Redesigning a two-helix minibinder against ribosomal protein L7Ae

The target is ribosomal protein L7Ae from Bacillaceae, possibly a single domain of it; the L7Ae family is known for binding RNA. The binder is an 82-residue minibinder.

Target sequence: MGKYLNLIGLAYRARKVSLGEDSILQDIRSRKATLVLIANDASGNTRKRLTDKCNSYDIPYRIVGSRQELSHALGKEDRVAVSVKDEGFAKKLMQLIND
Starting binder sequence: SREEQIALARELALVLYAYIERQAEVRARLAAGQPVPPEDEEVPEETEEEFEREFIRTMRELFGEDGVTQIRRVLAERRAAQ

Here is the predicted structure of the unmutated complex.
Amino acid sequence: MGKYLNLIGLAYRARKVSLGEDSILQDIRSRKATLVLIANDASGNTRKRLTDKCNSYDIPYRIVGSRQELSHALGKEDRVAVSVKDEGFAKKLMQLIND
Amino acid sequence: SREEQIALARELALVLYAYIERQAEVRARLAAGQPVPPEDEEVPEETEEEFEREFIRTMRELFGEDGVTQIRRVLAERRAAQ
């Protein structure tokens, strides 16, 4: 499992991650989101809605991993995206993904 | 830079111990029969020690021994403030 996926799992358990499109959009609008991660195999509609909202609110995002990888890291099913709500986790995640 | 990584490791270490303190408070409220916020109602299956151990392992993987040092520093600071 990639190092960034391990860190997402810790962030989730530390309650620094939101799941579900409605919650993620709320985090973006309220600027609680510090990073949004979107699976490579997200639908075009889902990707467009999330990236458009991120761009509107100046929230960084990365398209990375797969639904399977994200779901496994979270111990969940059918997860296509996450919102990270902590700047430290977000910074380290972006470093790991950009590597 | 190493200094930037140390500062980042400290930020993450503070999240760990804030979480541990919150879970201790939630358990104290539940033991006293007091309400907790809805987001705290689900009790984790893993213990705080198990979570801390995995957090330390990951911090060492990501930051090397500097990550572990920052965890130890934050722990010492928090205990001194009590």
């Amino acid at each position: 499992m990639g190092k960034y996926l391990n860190l997402i799992g810790l962030a989730y358990r530390a309650r620094k991650v939101s799941l579900g499109e409605d919650s993620i959009l709320q985090d973006i609008r309220s600027r609680k989101a510090t990073l949004v991660l979107i699976a490579n195999d997200a639908s075009g509609n889902t990707r467009k809605r999330l990236t458009d909202k991120c761009n509107s609110y100046d929230i960084p995002y990365r398209i990375v991993g797969s639904r399977q990888e994200l779901s496994h890291a979270l111990g969940k099913e059918d997860r296509v995206a996450v919102s990270v709500k902590d700047e430290g986790f977000a910074k380290k995640l972006m470093q790991l993904i950009n590597d | 830079s190493r200094e930037e990584q140390i500062a980042l490791a400290r930020e993450l270490a503070l999240v760990l111990y804030a979480y541990i303190e919150r879970q201790a408070e939630v358990r104290a409220r539940l033991a006293a029969g007091q309400p907790v916020p809805p987001e705290d109602e689900e009790v984790p299956e893993e213990t705080e020690e198990e979570f801390e151990r995995e957090f330390i392992r990951t911090m060492r993987e990501l930051f090397g021994e500097d990550g572990v040092t920052q965890i130890r520093r934050v722990l010492a600071e928090r205990r001194a403030a009590q």

The target's site combines a greasy strip (L7, L10, F89, L96) with many positive charges (K3, R13, R15, K16, K91, K92). Two binder helices and the loop between them cover it. From helix 1, L8, L12 and V15 lie along G88 and F89, while Q5 hydrogen-bonds to K92 and Q95. In the loop, D40 and E46 form salt bridges with R15 and R13. From helix 2, F51, E54, F55 and T58 gather around L10, and L62 reaches K3, L7, K92 and L96. Structures and binding changes alike are computed, read from a structure prediction model's own judgement of each interface, and nothing here is measured.

Each variant below is compared with the parent, the best design so far.

1. L8V and E11M on helix 1, with F55I on helix 2, are set against the parent, and predicted binding is found to be far inferior. L8 touches G88, K91 and K92; V8 keeps only K92. M11 gains G88 and F89, but I55 keeps L10 and loses F89. The whole pose shifts, and Q5 drops its hydrogen bonds. Less hydrophobic bulk at 8 and 55 may be to blame, though the three substitutions cannot be separated. The parent stays.

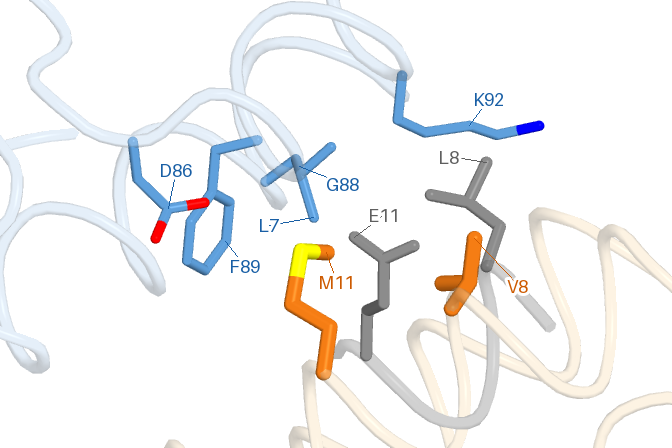
Close-up of L8V and E11M, old side chains gray, new ones orange, and target residues L7, D86, G88, F89 and K92 blue. In every panel, a dashed line is a polar contact in that particular model; the text goes by what most predictions agree on, which may be fewer bonds.

2. Predicted binding after E54D, on helix 2: unchanged, tentatively. E54 pairs with the target's R13 and also rests on L10. D54 keeps the salt bridge and lies against R13, but no longer covers L10. Aspartate carries the same charge on a shorter side chain, which probably explains why the pairing survives. The parent is kept.

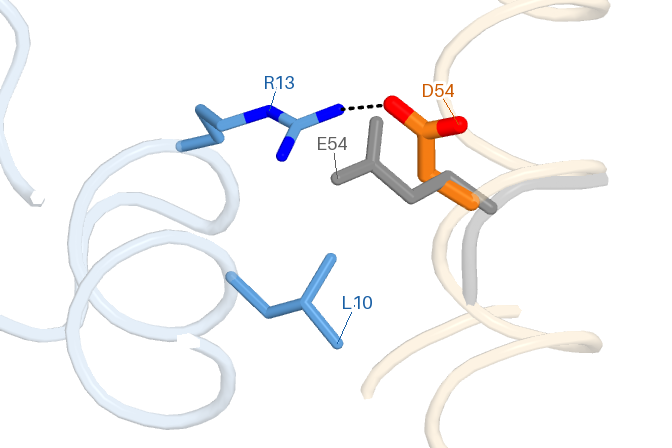
Close-up of E54D beside target residues L10 and R13.

3. With T58I, E61Y and F63E, all on helix 2, the binder is predicted to underperform the parent by a wide margin. I58 adds N6 to the L10 contact of T58, Y61 adds N6 to the K3 contact of E61, and E63 swaps a hydrophobic contact with K92 for a salt bridge. Elsewhere, Q5 loses its hydrogen bonds and F51 loses L10. Those losses may outweigh the local gains, but no single substitution can be blamed. The parent stands.

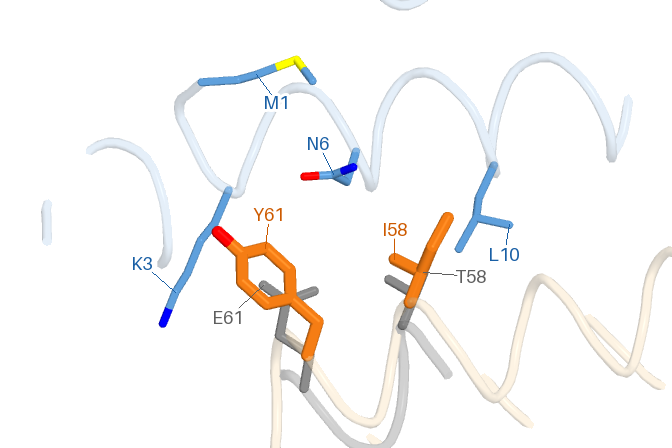
Close-up of T58I and E61Y with target residues M1, K3, N6 and L10.

4. With V15I on helix 1 and L62W and F63A on helix 2, the predicted affinity of the binder for the target falls steeply. In the parent, V15 touches K16 and F89, L62 spans K3, L7, K92 and L96, and F63 covers K92. The model settles on no reliable pose for the variant, so its new contacts cannot be read. Tryptophan's bulk at 62 is one possible cause among three. The parent is retained.

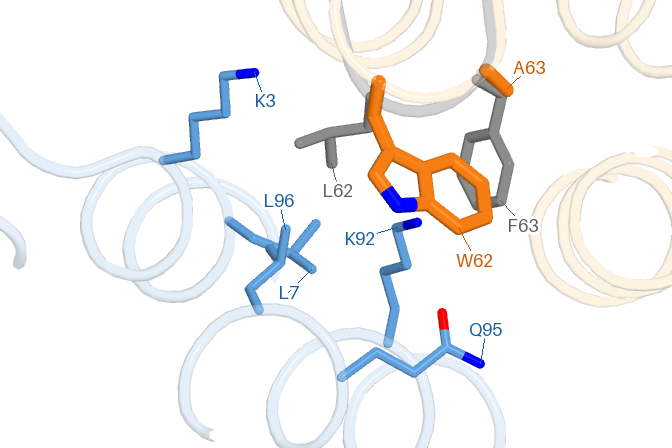
Close-up of L62W and F63A, laid onto the earlier pose, with target residues K3, L7, K92, Q95 and L96.

5. The predicted interaction between the target and the variant carrying L12M, Y19R and E46D is essentially unaffected. On helix 1, M12 keeps G88 and F89 and adds L7 and K92, while R19 trades Y19's contact with A14 for a hydrogen bond to the backbone of R13. In the loop, D46 preserves E46's salt bridge with R13. Each replacement still finds a partner, which may be why the set is tolerated. It is not carried forward.

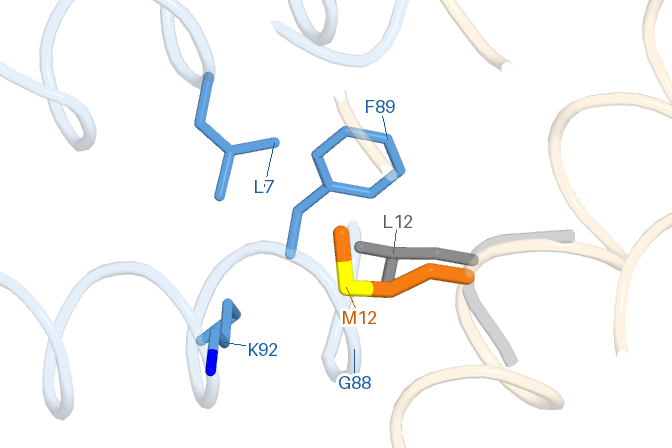
Close-up of L12M with target residues L7, G88, F89 and K92.

6. E46L, in the loop, gives a variant predicted to associate with the target about as readily as the parent. E46 forms a salt bridge with R13; L46 merely lies against that arginine, and E54 loses its contact with L10. The charge pair at 46 therefore seems to contribute little in this background, perhaps because E54 also pairs with R13. The parent remains.

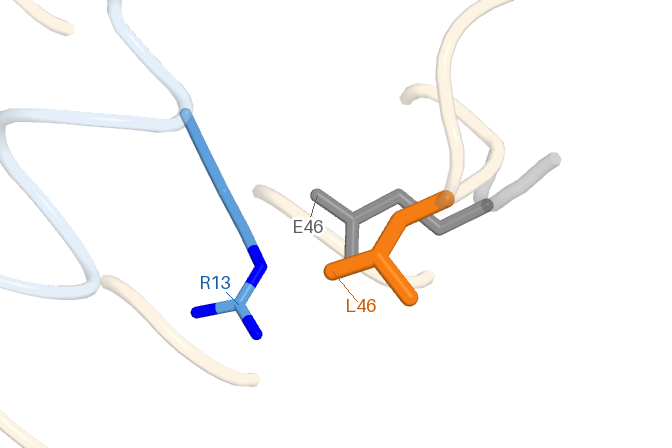
Close-up of E46L beside target residue R13.

7. The L8W variant, altered on helix 1, is set against the parent, and its predicted binding is found to be far inferior. L8 sits against G88, K91 and K92. With tryptophan there, the model finds no pose it trusts, so any new contacts are unknown. A much larger side chain may simply not fit, and here the substitution stands alone. The parent stays.

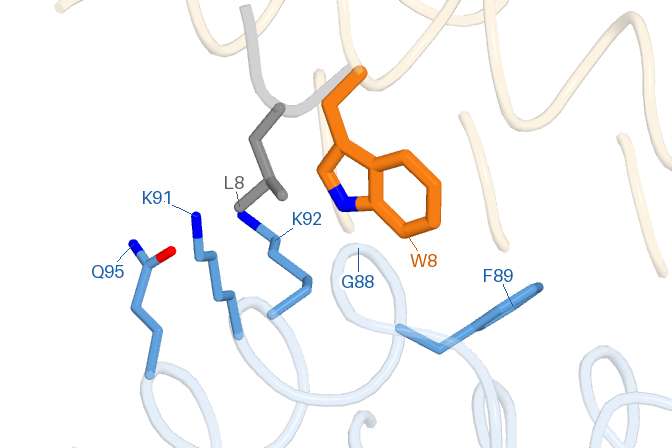
Close-up of L8W with target residues G88, F89, K91, K92 and Q95.

8. Predicted binding after Q23D, on helix 1: unchanged, tentatively. Q23 only grazes R15, and D23 makes no lasting contact despite its negative charge. Around it, L16 picks up F89 and E61 hydrogen-bonds to N6, while E54 loses L10 and F55 loses F89. Position 23 probably lies too far out to matter much. The parent is unchanged.

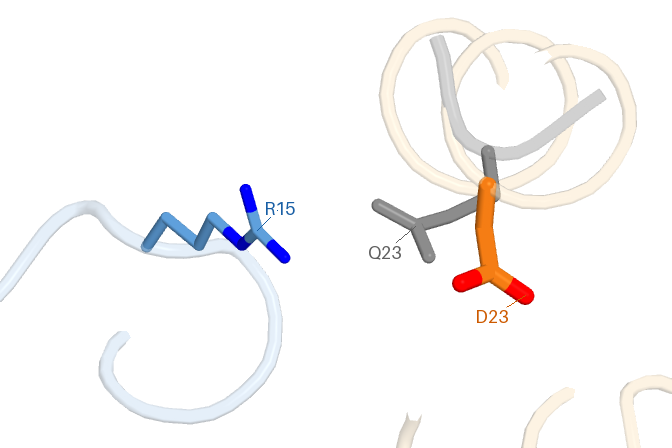
Close-up of Q23D beside target residue R15.

9. With Q5M and V15K on helix 1 and E46R in the loop, the binder is predicted to fall far short of the parent. M5 touches Q95 but gives up the hydrogen bonds to K92 and Q95. K15 leaves K16 and F89 for a salt bridge with D86. R46 places positive charge near R13, where E46 had paired with it. F55 also loses both L10 and F89. Lost hydrophobic contact is a plausible cause, but the substitutions are not separable. The parent holds.

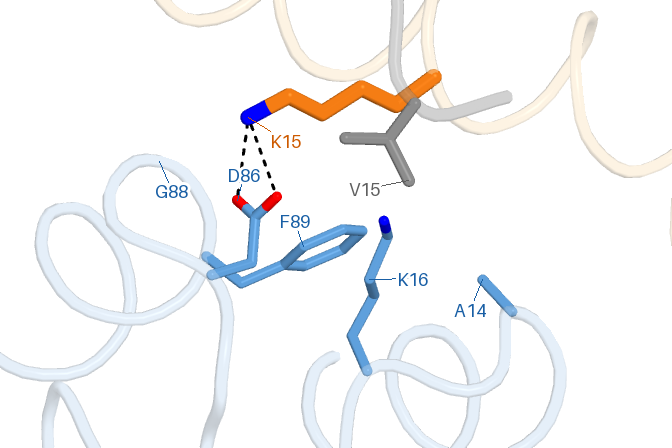
Close-up of V15K with target residues A14, K16, D86, G88 and F89.

10. With E39Y, in the loop, the predicted affinity of the binder for the target stays where it was. E39 has only slight contact with R15, whereas Y39 lies against it. An aromatic ring can sit well on an arginine, but giving up a negative charge near R15 may cancel the benefit. The parent is kept.

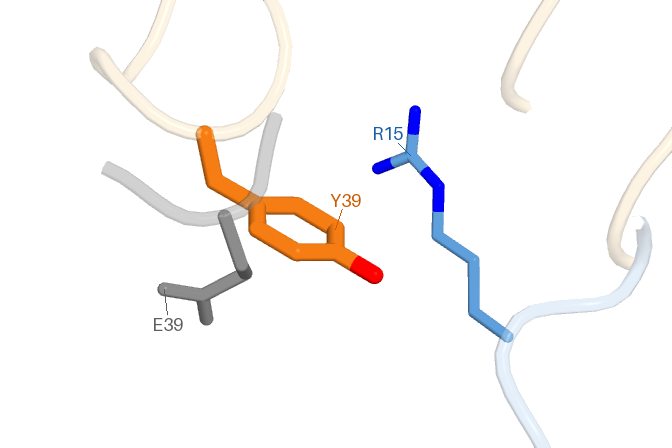
Close-up of E39Y beside target residue R15.

11. The predicted interaction between the target and the F55I variant, altered on helix 2, suffers badly. F55 bridges L10 and F89; I55 reaches only L10. The pose shifts, Q5 loses its hydrogen bonds to K92 and Q95, and L8 leaves G88. As a lone substitution, this suggests that the aromatic ring at 55 helps hold the binding mode. The parent stays.

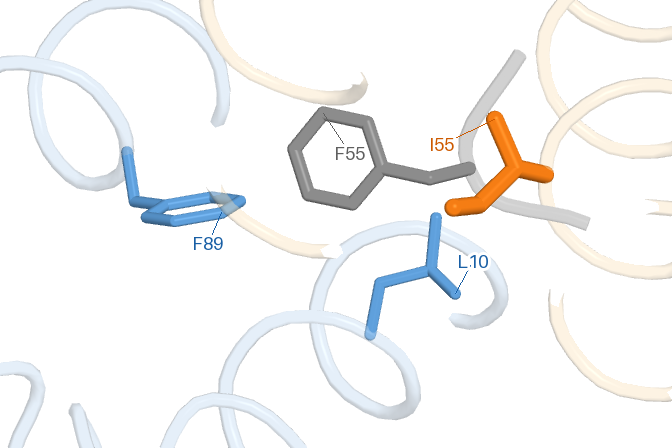
Close-up of F55I with target residues L10 and F89.

12. E46R in the loop, with E54D and T58I on helix 2, gives a variant predicted to associate with the target more readily than the parent. R46 sits near the like-charged R13, and D54 keeps its salt bridge there but drops L10. I58 holds L10 and adds N6, and L16 gains L10 and F89. Isoleucine's extra hydrophobic surface may help, although this variant alone cannot assign the credit. All three substitutions are carried forward into the new parent.

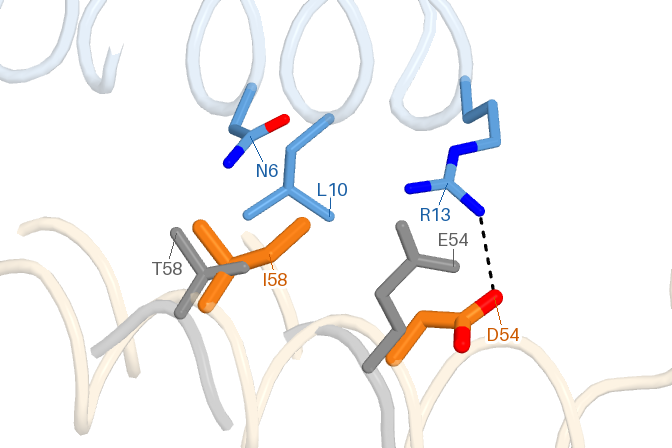
Close-up of E54D and T58I with target residues N6, L10 and R13.

13. The variant with L12A and Q23G on helix 1 and F63Y on helix 2 is set against the new parent, and its predicted binding is found to be far inferior. L12 covers G88 and F89, Q23 grazes R15, and F63 covers K92. No dependable pose emerges, so the replacements' contacts are unknown. Alanine's loss of hydrophobic bulk at 12 is a reasonable suspect, not a proven one. The parent is retained.

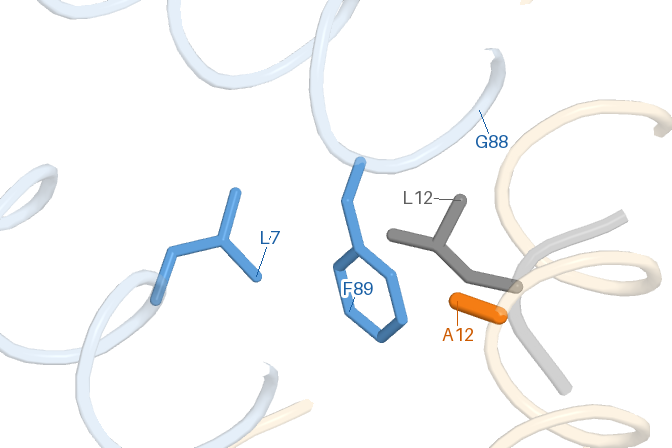
Close-up of L12A with target residues L7, G88 and F89.

14. Predicted binding after E48P, in helix 2: unchanged, tentatively. Neither E48 nor P48 makes a lasting contact with the target, which fits the lack of effect. Proline can disrupt helices, but no penalty shows here. The parent stands.

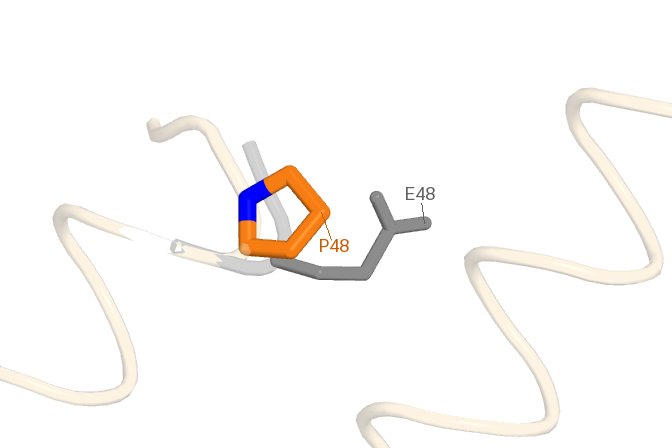
Close-up of E48P, with no target residue near enough to be drawn.

15. With F55Q, on helix 2, the binder is predicted to underperform the parent by a wide margin. F55 touches L10 in this parent, and Q55 touches it too, so the contact list alone does not explain the drop. A polar side chain is probably a poor match for leucine. The parent remains.

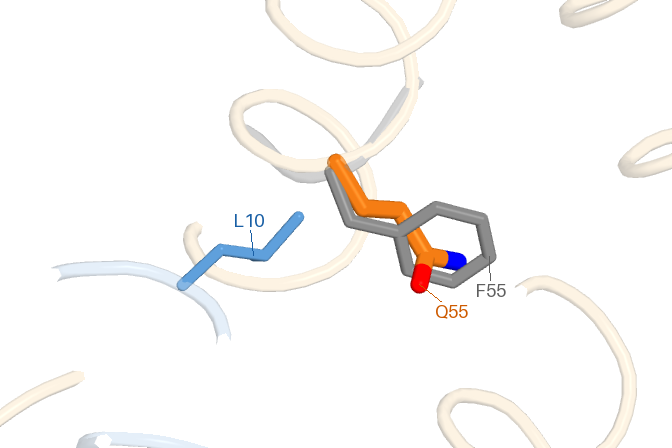
Close-up of F55Q beside target residue L10.

16. With L62M, on helix 2, the predicted affinity of the binder for the target falls, though less drastically. M62 keeps L62's contacts with K3, L7 and L96, and its backbone gains a hydrogen bond to K92. Nothing in these contacts accounts for the loss. The parent is kept.

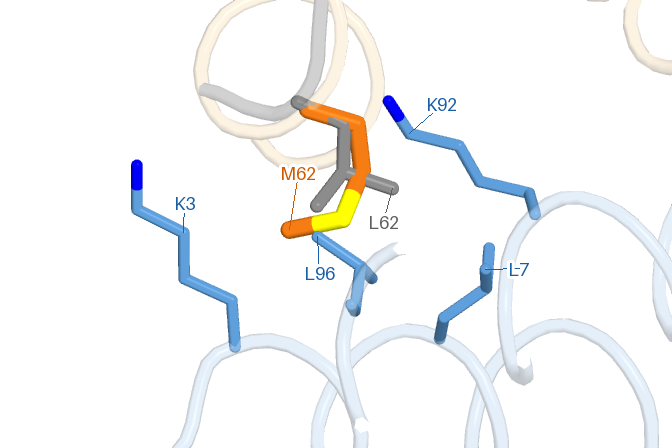
Close-up of L62M with target residues K3, L7, K92 and L96.

17. The predicted interaction between the target and the variant carrying V15L, R46N and I58R suffers badly. L15 keeps F89 but loses K16, and N46 makes no lasting contact. R58 still touches N6 and L10, and hydrogen-bonds to N6, but brings positive charge near R13. L8, L12 and L16 each lose a contact as well. Charge repulsion at 58 may contribute, but the three substitutions came together. The parent stays.

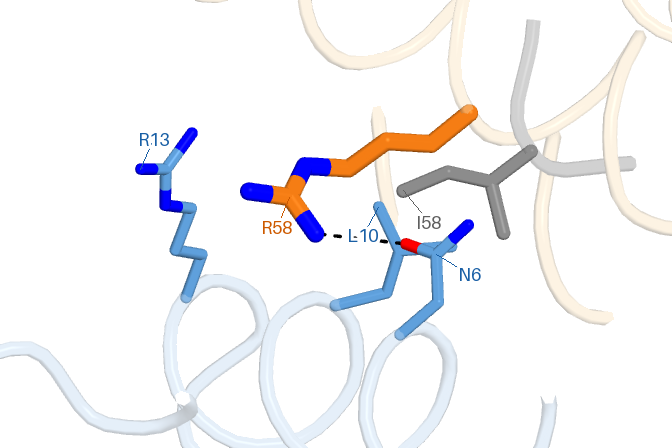
Close-up of I58R with target residues N6, L10 and R13.

18. L8Y, L12E and Q23L, all on helix 1, give a variant predicted to associate with the target far less readily than the parent. L8 and L12 together cover G88, F89, K91 and K92, and Q23 grazes R15. The variant has no trustworthy pose, so its contacts cannot be compared. A charged glutamate replacing leucine beside F89 is a likely problem, though not an isolated one. The parent is unchanged.

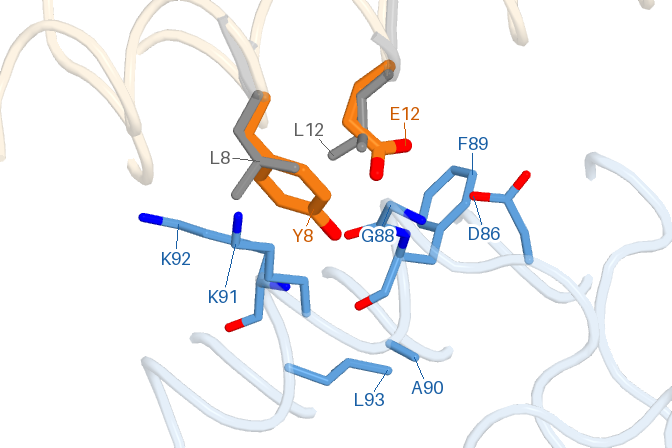
Close-up of L8Y and L12E, laid onto the earlier pose, with target residues D86, G88, F89, A90, K91, K92 and L93.

19. The R46E variant, which restores the starting residue in the loop, is set against the parent, and its predicted binding is found to be superior. R46 sits close to the like-charged R13; E46 forms a salt bridge with it. Replacing repulsion with attraction is the likely reason, and the substitution is tested alone. It is carried forward.

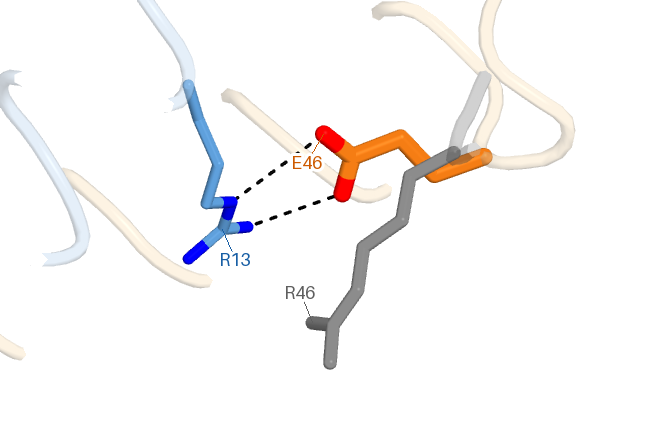
Close-up of R46E beside target residue R13.

The best design overall is therefore this last variant, which differs from the start only by E54D and T58I and is predicted to bind better than it.

Final binder sequence: SREEQIALARELALVLYAYIERQAEVRARLAAGQPVPPEDEEVPEETEEEFERDFIRIMRELFGEDGVTQIRRVLAERRAAQ

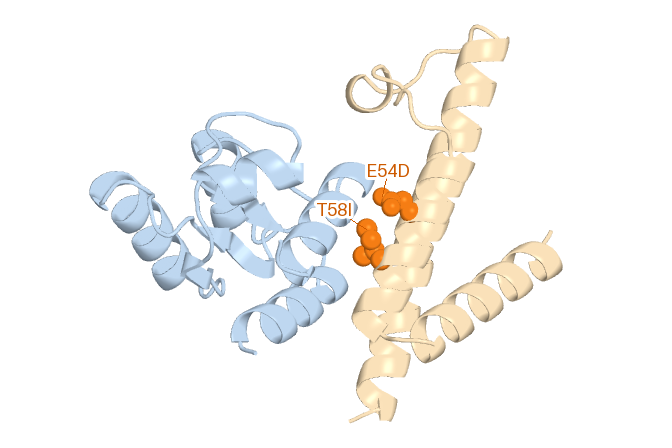
The whole final complex, target pale blue and binder pale orange, with the side chains that differ from the start shown as orange spheres.

What this target wants, as far as the predictions show, is a well-fitted hydrophobic core with negative charge beside R13. Phenylalanine at 55 is the firmest requirement: isoleucine and glutamine each fail there alone. Leucine is favored at 8, where tryptophan fails alone, and at 62, where even methionine costs something. Position 12 also appears to want a sizeable hydrophobic side chain: methionine is tolerated within a group, while alanine and glutamate appear only in groups that fail. Valine at 15 is best left alone, since isoleucine, lysine and leucine all occur in failing groups, though none is tested singly.

At 58, isoleucine against N6 and L10 is favored. E54D alone changes little, yet with T58I it beats the start, so the gain points to I58, at least alongside D54. Either acid serves at 54. At 46, glutamate is preferred to arginine, while leucine matches glutamate in the starting background; the clearer lesson is to keep positive charge away from R13. Positions 23, 39 and 48 tolerate the single changes tried and offer little to gain. The predictions favor leaving the core leucines and F55 intact, and testing further changes one at a time.